The target was an XRE family transcriptional regulator from an Alphaproteobacteria bacterium.

Target sequence: MTHHAALWAAVNRIAEINNISCSCLARKCKLDASTFNRSKHFSTCGQPRWITTETLAKVLIATHTSPIEFARILQDFLDKE

Starting antibody Fv, numbered sequentially along each chain: VH: QVQLQQSGPELVRPGASVKMSCKASGYTFTDYLMHWVKQRPGQALEWIGMIDPGEGEATLNQKFRGKATLNVDKSSNTAYMQLSSLTSEDSAVYYCARGALYKQYWGQGTTLTVSS VL: DIQMTQSPASLSASVGETVTITCRASENIRSMLTWYQQKQGKSPQLLVYNAKNLAEGVPSRFSGSGSGTQFSLKINSLQPEDFGGYFCQHNLRFPYTFGGGTKLEVK

Here is the predicted structure of the unmutated complex.
């Protein structure tokens, strides 16, 4: 799996572990409810969109996910073919 | 009070389809994932899949691809599961569940009987 | 898919006894294991999450332990309401598979 795909999968997995929707996660981060929608993984021109480090920090804080736990989740997706 | 009220028992013929419902109350329906689980009599539970009711995005166990379809109706706070091409192997109790890490809510189950 | 092997499949015990049920995962699932209780004719109820944390309202006579591939549920001093079915489930990755179950019956 590419790093771009793995990063988005890791954010989705964090929401999933907490049993909340992606829109609920976005609101917990004080972001627009659509921020983590699948349609936001790419721009309207088809370019990969990346999560900022600030947004990632908000996700980890809002879900009480440690950086070590996040790295483990991300690595698991990177190891998928 | 969080409640998941499932539709009543179904008796159907092989080859037919059935659509069962899970009506949620007592919480914001679009904030939580909904899971579906199968249990044949005297057997283990099987995870069918889950749906994100905010976007209507479903993730299915590959075993149930082509068998189960998950949907939601946000206006009625209801999750739906359709089972197609029914066989006797589909006779089971089906549960919906709203999970949380430390607390879960389960529907009462819908009994499906496929009579040959 | 990750296979969850649960043992024993059935177990007879008397009120007041202590019993242990085990669950083995086919690969390392860290602590991502859930225990459920299911009484006959009822929906499953959450018992233990993250391998060792008791769910809300679960009596302290229940305890979960283990990590990696080997997990246990221990029930101290069995009560009449403890007889029924017990299942483990992992949530490391899709699909979230269950163990085959353990039927705990009164001797």
């Amino acid at each position: 799996m590419t790093h771009h795909a793995a990063l988005w999968a890791a954010v989705n997995r964090i929401a999933e572990i907490n049993n909340i929707s992606c829109s609920c996660l976005a609101r917990k981060c004080k972001l627009d409810a659509s921020t983590f929608n699948r349609s936001k993984h790419f721009s309207t021109c088809g370019q990969p969109r990346w999560i900022t480090t600030e947004t990632l920090a908000k996700v980890l804080i809002a879900t009480h996910t440690s950086p070590i736990e996040f790295a483990r989740i991300l690595q698991d997706f990177l190891d998928k073919e | 009070q969080v409640q998941l009220q499932q539709s009543g028992p179904e008796l159907v013929r092989p080859g037919a389809s059935v659509k069962m419902s899970c009506k949620a109350s007592g919480y914001t329906f679009t904030d939580y994932l909904m899971h579906w689980v199968k249990q044949r009599p005297g057997q283990a539970l099987e995870w069918i899949g889950m749906i994100d009711p905010g976007e209507g995005e479903a993730t299915l166990n590959q075993k149930f691809r082509g068998k189960a379809t998950l949907n939601v109706d946000k206006s009625s706070n209801t999750a739906y599961m359709q089972l197609s091409s029914l066989t006797s192997e589909d006779s089971a109790v089906y549960y919906c569940a709203r999970g949380a890490l430390y607390k879960q809510y389960w529907g009462q189950g819908t009994t499906l009987t496929v009579s040959s | 898919d990750i296979q969850m092997t649960q043992s024993p499949a059935s177990l007879s015990a008397s009120v007041g006894e202590t019993v242990t049920i085990t669950c083995r995962a086919s690969e390392n699932i860290r602590s991502m294991l859930t225990w459920y209780q299911q009484k006959q004719g009822k929906s499953p109820q959450l018992l233990v999450y993250n391998a060792k944390n008791l769910a809300e309202g679960v009596p302290s006579r229940f305890s979960g332990s283990g990590s990696g591939t080997q997990f246990s549920l221990k029930i101290n001093s069995l009560q009449p309401e403890d007889f029924g079915g017990y299942f483990c489930q992992h949530n490391l990755r899709f699909p979230y598979t269950f163990g085959g179950g353990t039927k705990l019956e009164v001797k």

All structures and binding effects described here were computed, and none was measured.

Round 1 changed light Met32 to Asn and light Tyr96 to Phe. The methionine had rested against target Ile17, and the tyrosine had hydrogen-bonded to target Arg13 and Glu16. Relative to the starting design, which served as the reference, these replacements were predicted to make binding far weaker. No reliable complex emerged, so the loss of a nonpolar contact and of the tyrosine hydroxyl were only possible explanations.

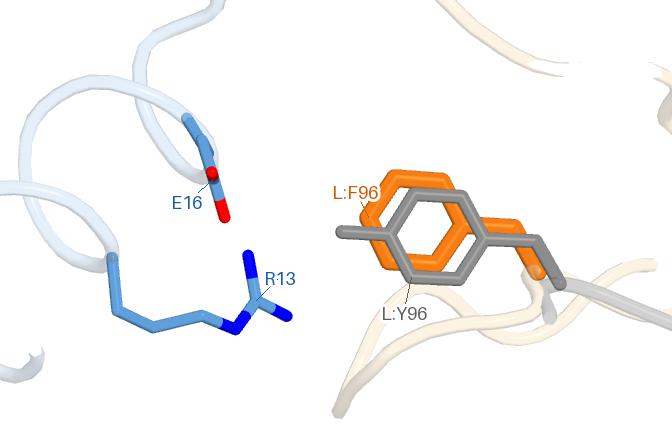
Light Tyr96 to Phe beside target Arg13 and Glu16, with the old side chain gray, the new one orange and target residues blue. Only one of the repeated predictions is pictured each time, with dashes for its possible hydrogen bonds; a bond that most other predictions lack is treated as absent in the text.

Round 2 changed heavy Thr30, whose backbone hydrogen-bonded to target Ser21, to Asp, and light Phe94, which lay against target Glu16, to Thr. As far as predicted binding went, the pair was about neutral, and the reference stood. Asp30 kept the bond, as suited an interaction made through the main chain. Thr94 made no lasting contact, suggesting that the phenyl ring was dispensable here.

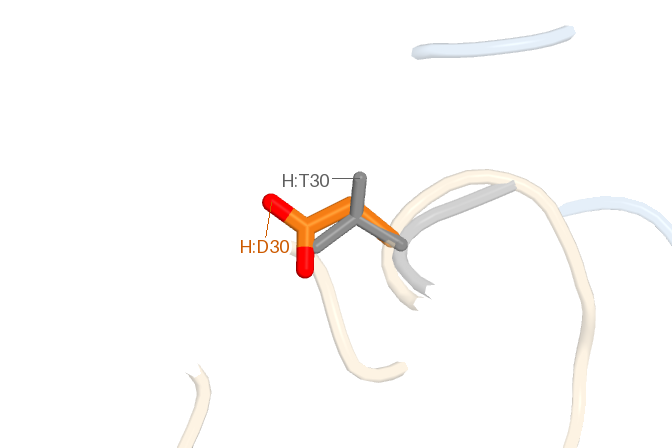
Heavy Thr30 to Asp, with no target residue near enough to be drawn.

In round 3, heavy Asp52 went to Tyr and light Leu92 to Glu. The aspartate had touched target Ser21 and hydrogen-bonded to the backbone of target Cys22, while the leucine's backbone bonded to target Arg13. Predicted binding was severely impaired, and the pair was discarded. The complex could not be modelled with confidence. A bulky ring may have been a poor substitute for the short carboxylate, though the glutamate could also have contributed.

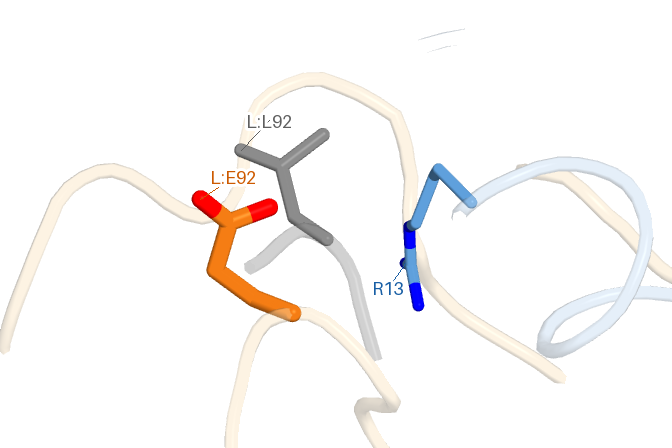
Light Leu92 to Glu, with target Arg13.

Round 4 took light Arg30 to Lys and light Arg93 to Ala. Arg30 had formed a salt bridge with target Asp76 and lain along target Arg72 despite their like charges; Arg93 only grazed target Arg13 and Lys80. The computed verdict was weaker binding, and neither was kept. Lys30 preserved the bridge but left Arg72, Ala93 made no stable contact, and heavy His35 lost its hydrogen bond to target Asn19. Arginine's flat guanidinium group, which can stack on another, may have offered more than charge.

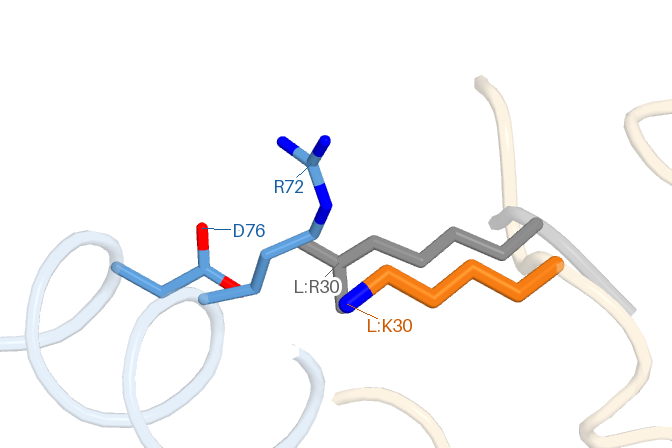
Light Arg30 to Lys, with target Arg72 and Asp76.

Round 5 changed heavy Gly99, whose backbone hydrogen-bonded to target Asn19, to Leu, and light Ser31, which had no regular contact, to Glu. Adding these was expected to make binding tighter, and the design became the reference. Leu99 merely brushed Asn19, and Glu31 stayed clear of the target. Heavy Leu33 gained a further backbone bond to Asn19, while light Tyr96 lost its bond to target Glu16. The new side chains' own contacts did not explain the gain, which may have been indirect.

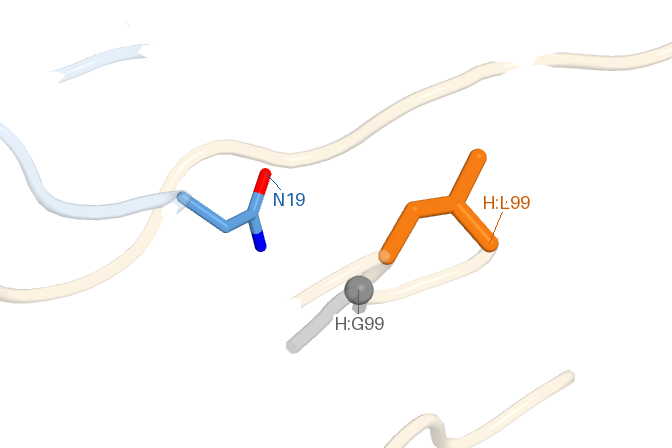
Heavy Gly99 to Leu, with target Asn19.

Round 6 changed heavy Met50, which rested on target Glu16, to Lys, and heavy Ala100, at the fringe of target Asn18 and Asn19, to Leu. In terms of predicted binding the pair was detrimental, and it was dropped. Lys50 nevertheless formed a salt bridge with Glu16, and Leu100 pressed against both asparagines. Stripping water from the lysine, or covering polar amides with a nonpolar group, may have cost more than these contacts returned.

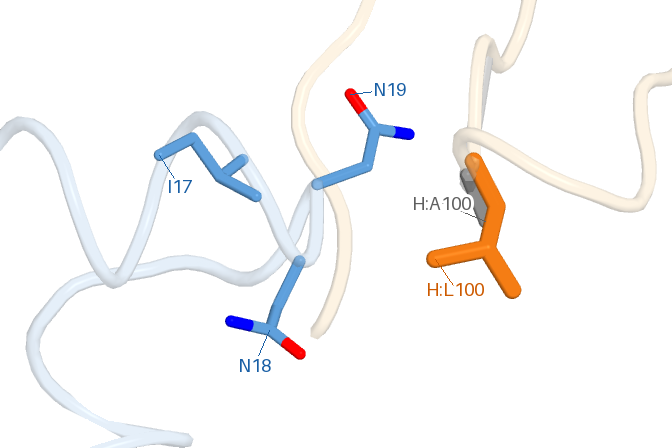
Heavy Ala100 to Leu, with target Ile17, Asn18 and Asn19.

Round 7 combined heavy Asp52 to Pro with heavy Glu57 to Asp. Asp52 had engaged target Ser21 and Cys22, and Glu57 had formed a salt bridge with target Arg38. Modelled binding was impaired, leaving the reference unchanged. Neither new residue held a contact, and heavy Met50 came away from target Glu16. Proline had no side-chain acceptor to offer the target's backbone, and aspartate was probably too short to reach Arg38.

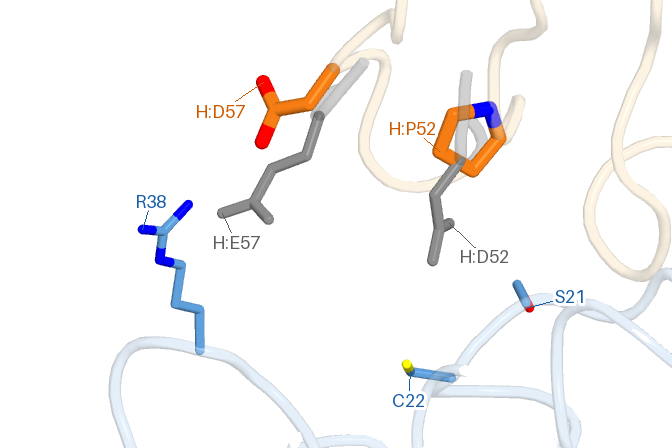
Heavy Asp52 to Pro and heavy Glu57 to Asp, with target Ser21, Cys22 and Arg38.

Round 8 took heavy Ala100 to Tyr and light Arg30 to Tyr. The alanine had skirted target Asn18 and Asn19, and the arginine had lain against target Arg72. The prediction was much worse binding, and both were set aside. Tyr100 contacted both asparagines, and Tyr30 stayed against Arg72. As in round 6, bulk at heavy position 100 may have been unwelcome, although removing a positive charge near the target's acidic residues was another possible cause.

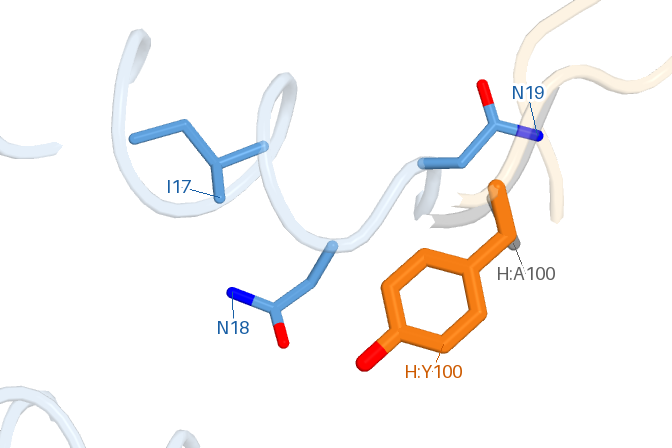
Heavy Ala100 to Tyr, with target Ile17, Asn18 and Asn19.

Round 9 changed heavy Ala100, still marginal to target Asn18 and Asn19, to Ser, and light Met32, the partner of target Ile17, to Tyr. These replacements were predicted to tighten binding, giving a new reference. Ser100 remained peripheral. Tyr32 covered Ile17 and also reached target Glu69, hydrogen-bonding to it. Light Arg30 gained a salt bridge to Glu69, while heavy Met50 left target Glu16. A ring with a polar tip plausibly suited this mixed patch, though the serine's share could not be separated.

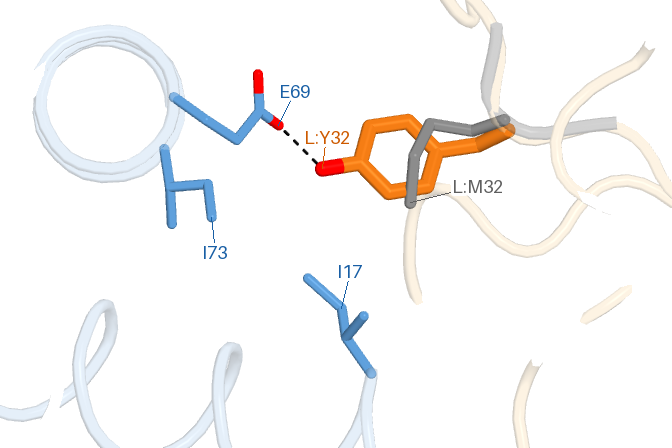
Light Met32 to Tyr, with target Ile17, Glu69 and Ile73.

Round 10 changed heavy His35, hydrogen-bonded to target Asn19, to Leu, and light Tyr32, which spanned target Ile17 and Glu69, to Arg. For predicted binding the pair was strongly detrimental, and it was not retained. No dependable binding arrangement was found. Leucine's side chain could not hydrogen-bond, and arginine, although complementary to Glu69, may have covered Ile17 poorly.

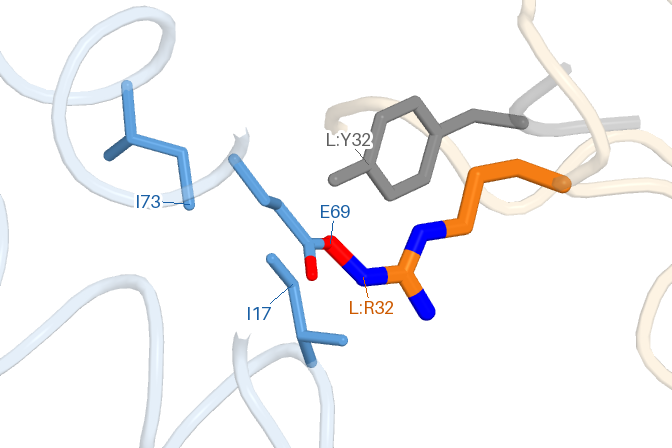
Light Tyr32 to Arg, with target Ile17, Glu69 and Ile73.

In round 11, heavy Arg98 went to Ser and light Tyr96 to His. The arginine had only glanced target Asn19, and the tyrosine by then sat loosely beside target Arg13 and Glu16. Computed binding was impaired, so the reference held. Ser98 remained marginal and His96 had no persistent contact. Heavy Met50 returned to Glu16, but heavy Leu33 lost a backbone bond to Asn19. The replaced residues may therefore have helped to position their neighbours.

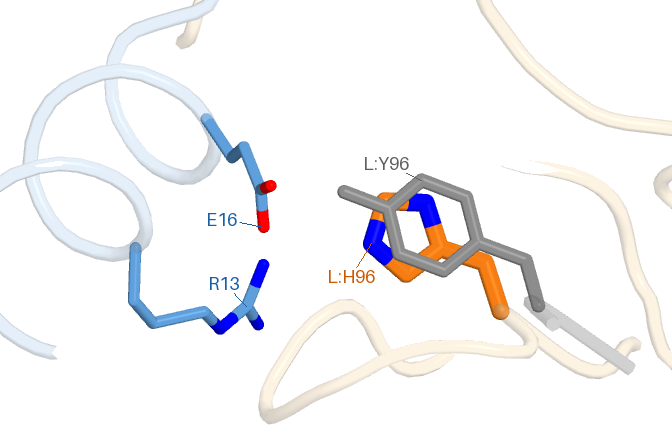
Light Tyr96 to His, with target Arg13 and Glu16.

Round 12 paired heavy Leu33 to Gln with heavy Asp52 to Asn. Leu33 had lain against target Glu16, Asn19 and Ile20, with backbone bonds to Asn19, and Asp52 had held target Ser21 and Cys22. The modelled verdict was far weaker binding, and the pair was rejected. No trustworthy pose was obtained. Glutamine may have disrupted the nonpolar contact with Ile20, or the neutral asparagine may have accepted the bond from Cys22 less well.

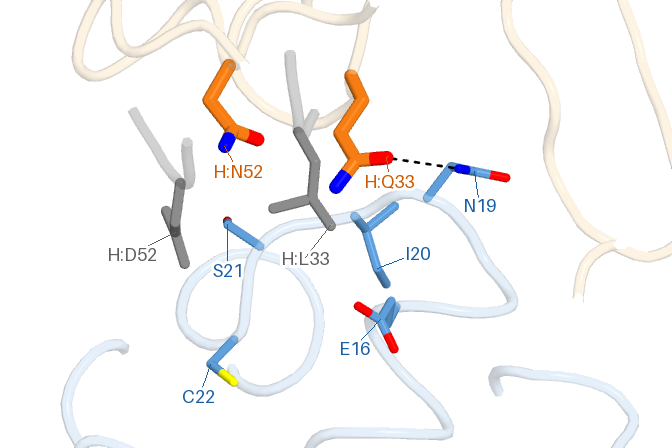
Heavy Leu33 to Gln and heavy Asp52 to Asn, with target Glu16, Asn19, Ile20, Ser21 and Cys22.

Round 13 changed heavy Leu99, in slight contact with target Asn19, to Phe, and light Phe94, against target Glu16, to Trp. Adding these was expected to weaken binding greatly, and neither was carried forward. Phe99 only skimmed Asn19, as Trp94 did target Glu16 and Lys80. Heavy Met50 and light Tyr96 regained Glu16, but heavy Leu33 lost both its backbone bonding and its close contact with Asn19. One or both larger rings probably shifted the antibody away from that asparagine.

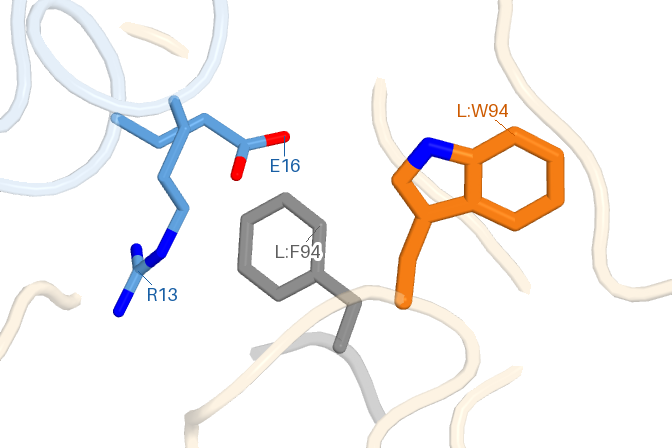
Light Phe94 to Trp, with target Arg13 and Glu16.

Round 14 took heavy Tyr32, which leaned on target Ile20, to Gln, and light Leu92, bonded through its backbone to target Arg13, to Ala. As far as predicted binding went, this was beneficial, and the design became the reference. Gln32 hydrogen-bonded to target Asn19, and Ala92 kept the backbone bond. Heavy Glu55 gained a hydrogen bond to target Asn37, light Tyr96 recovered its bond to target Glu16, and light Arg93 no longer lay near the like-charged target Lys80. Heavy Leu33 left Glu16, and light Tyr32 loosened against target Glu69. The added polar bonds plausibly outweighed the lost packing, but neither replacement could be credited alone.

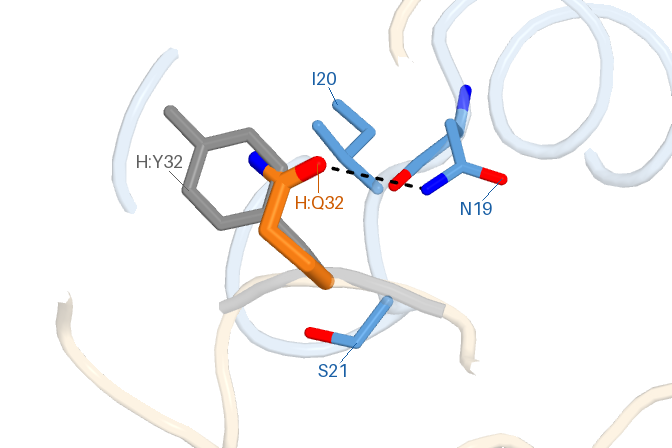
Heavy Tyr32 to Gln, with target Asn19, Ile20 and Ser21.

Round 15 changed light Arg30 to Leu and light Phe94 to Leu. The arginine had bridged target Glu69 and Asp76 while lying along target Arg72, and the phenylalanine had touched target Glu16. Predicted binding was impaired, and the reference was kept. Both leucines retained the packing contacts, and heavy Leu33 returned to Glu16, but the salt bridges vanished. Their loss seemed the likelier cause, since round 2 had tolerated removal of the ring at position 94.

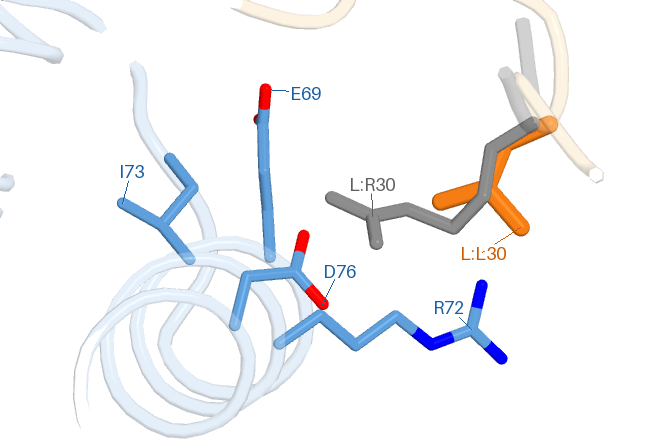
Light Arg30 to Leu, with target Glu69, Arg72, Ile73 and Asp76.

Round 16 changed heavy Leu101, which brushed target Ile17, to Phe, and light Arg30, engaged with target Glu69, Arg72 and Asp76, to Gly. The computed verdict was worse binding, and the pair was not adopted. Phe101 settled against target Ile17 and Asn18, but Gly30 contacted nothing consistently, and heavy Glu55 lost its bond to target Asn37. The extra packing apparently did not compensate for the missing arginine.

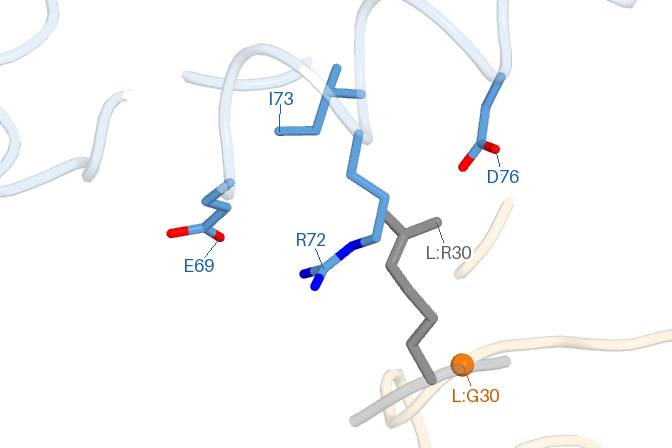
Light Arg30 to Gly, with target Glu69, Arg72, Ile73 and Asp76.

The best design was that of round 14, which had a confidently modelled interface and was predicted to bind far better than the start. It carried heavy Tyr32 to Gln, Gly99 to Leu and Ala100 to Ser, with light Ser31 to Glu, Met32 to Tyr and Leu92 to Ala.

Final sequence: VH: QVQLQQSGPELVRPGASVKMSCKASGYTFTDQLMHWVKQRPGQALEWIGMIDPGEGEATLNQKFRGKATLNVDKSSNTAYMQLSSLTSEDSAVYYCARLSLYKQYWGQGTTLTVSS VL: DIQMTQSPASLSASVGETVTITCRASENIREYLTWYQQKQGKSPQLLVYNAKNLAEGVPSRFSGSGSGTQFSLKINSLQPEDFGGYFCQHNARFPYTFGGGTKLEVK

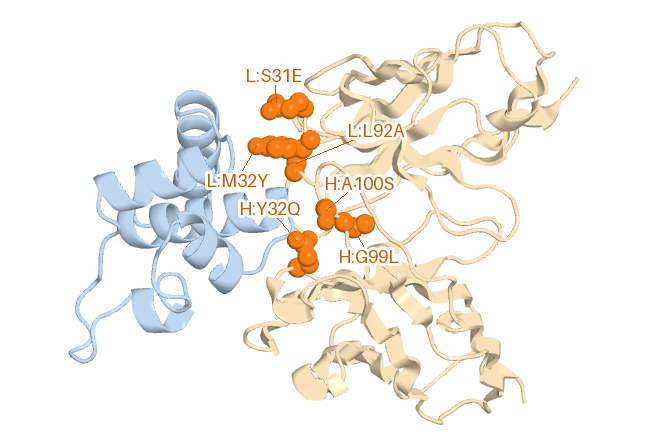
The final complex, with the target pale blue, the binder pale orange and side chains that differ from the start as orange spheres.

Although replacements were always tested in pairs, the predictions favored a consistent pattern. The target loop from Asn19 to Cys22 was best met by hydrogen bonds from heavy Gln32, His35 and Asp52 and from the backbone of heavy residues 30, 31 and 33, with nonpolar Leu33 against target Ile20. Acidic heavy Asp31 and Glu57 complemented target Arg27 and Arg38, and heavy Glu55 bonded to target Asn37. On the light chain, the predictions favored arginine at 30 for target Glu69, Arg72 and Asp76, tyrosine at 32 for target Ile17 and Glu69, and tyrosine at 96 for target Glu16. The backbone of light residues 91 and 92 held target Arg13, and alanine sufficed at 92.

The predictions went against designs that replaced heavy Asp52 or light Arg30, even conservatively, shortened heavy Glu57, put a large side chain at heavy 100, or combined larger rings at heavy 99 and light 94. Extra contacts alone did not ensure improvement, and the favored designs preserved the hydrogen bonding around target Asn19 while extending the polar interactions nearby.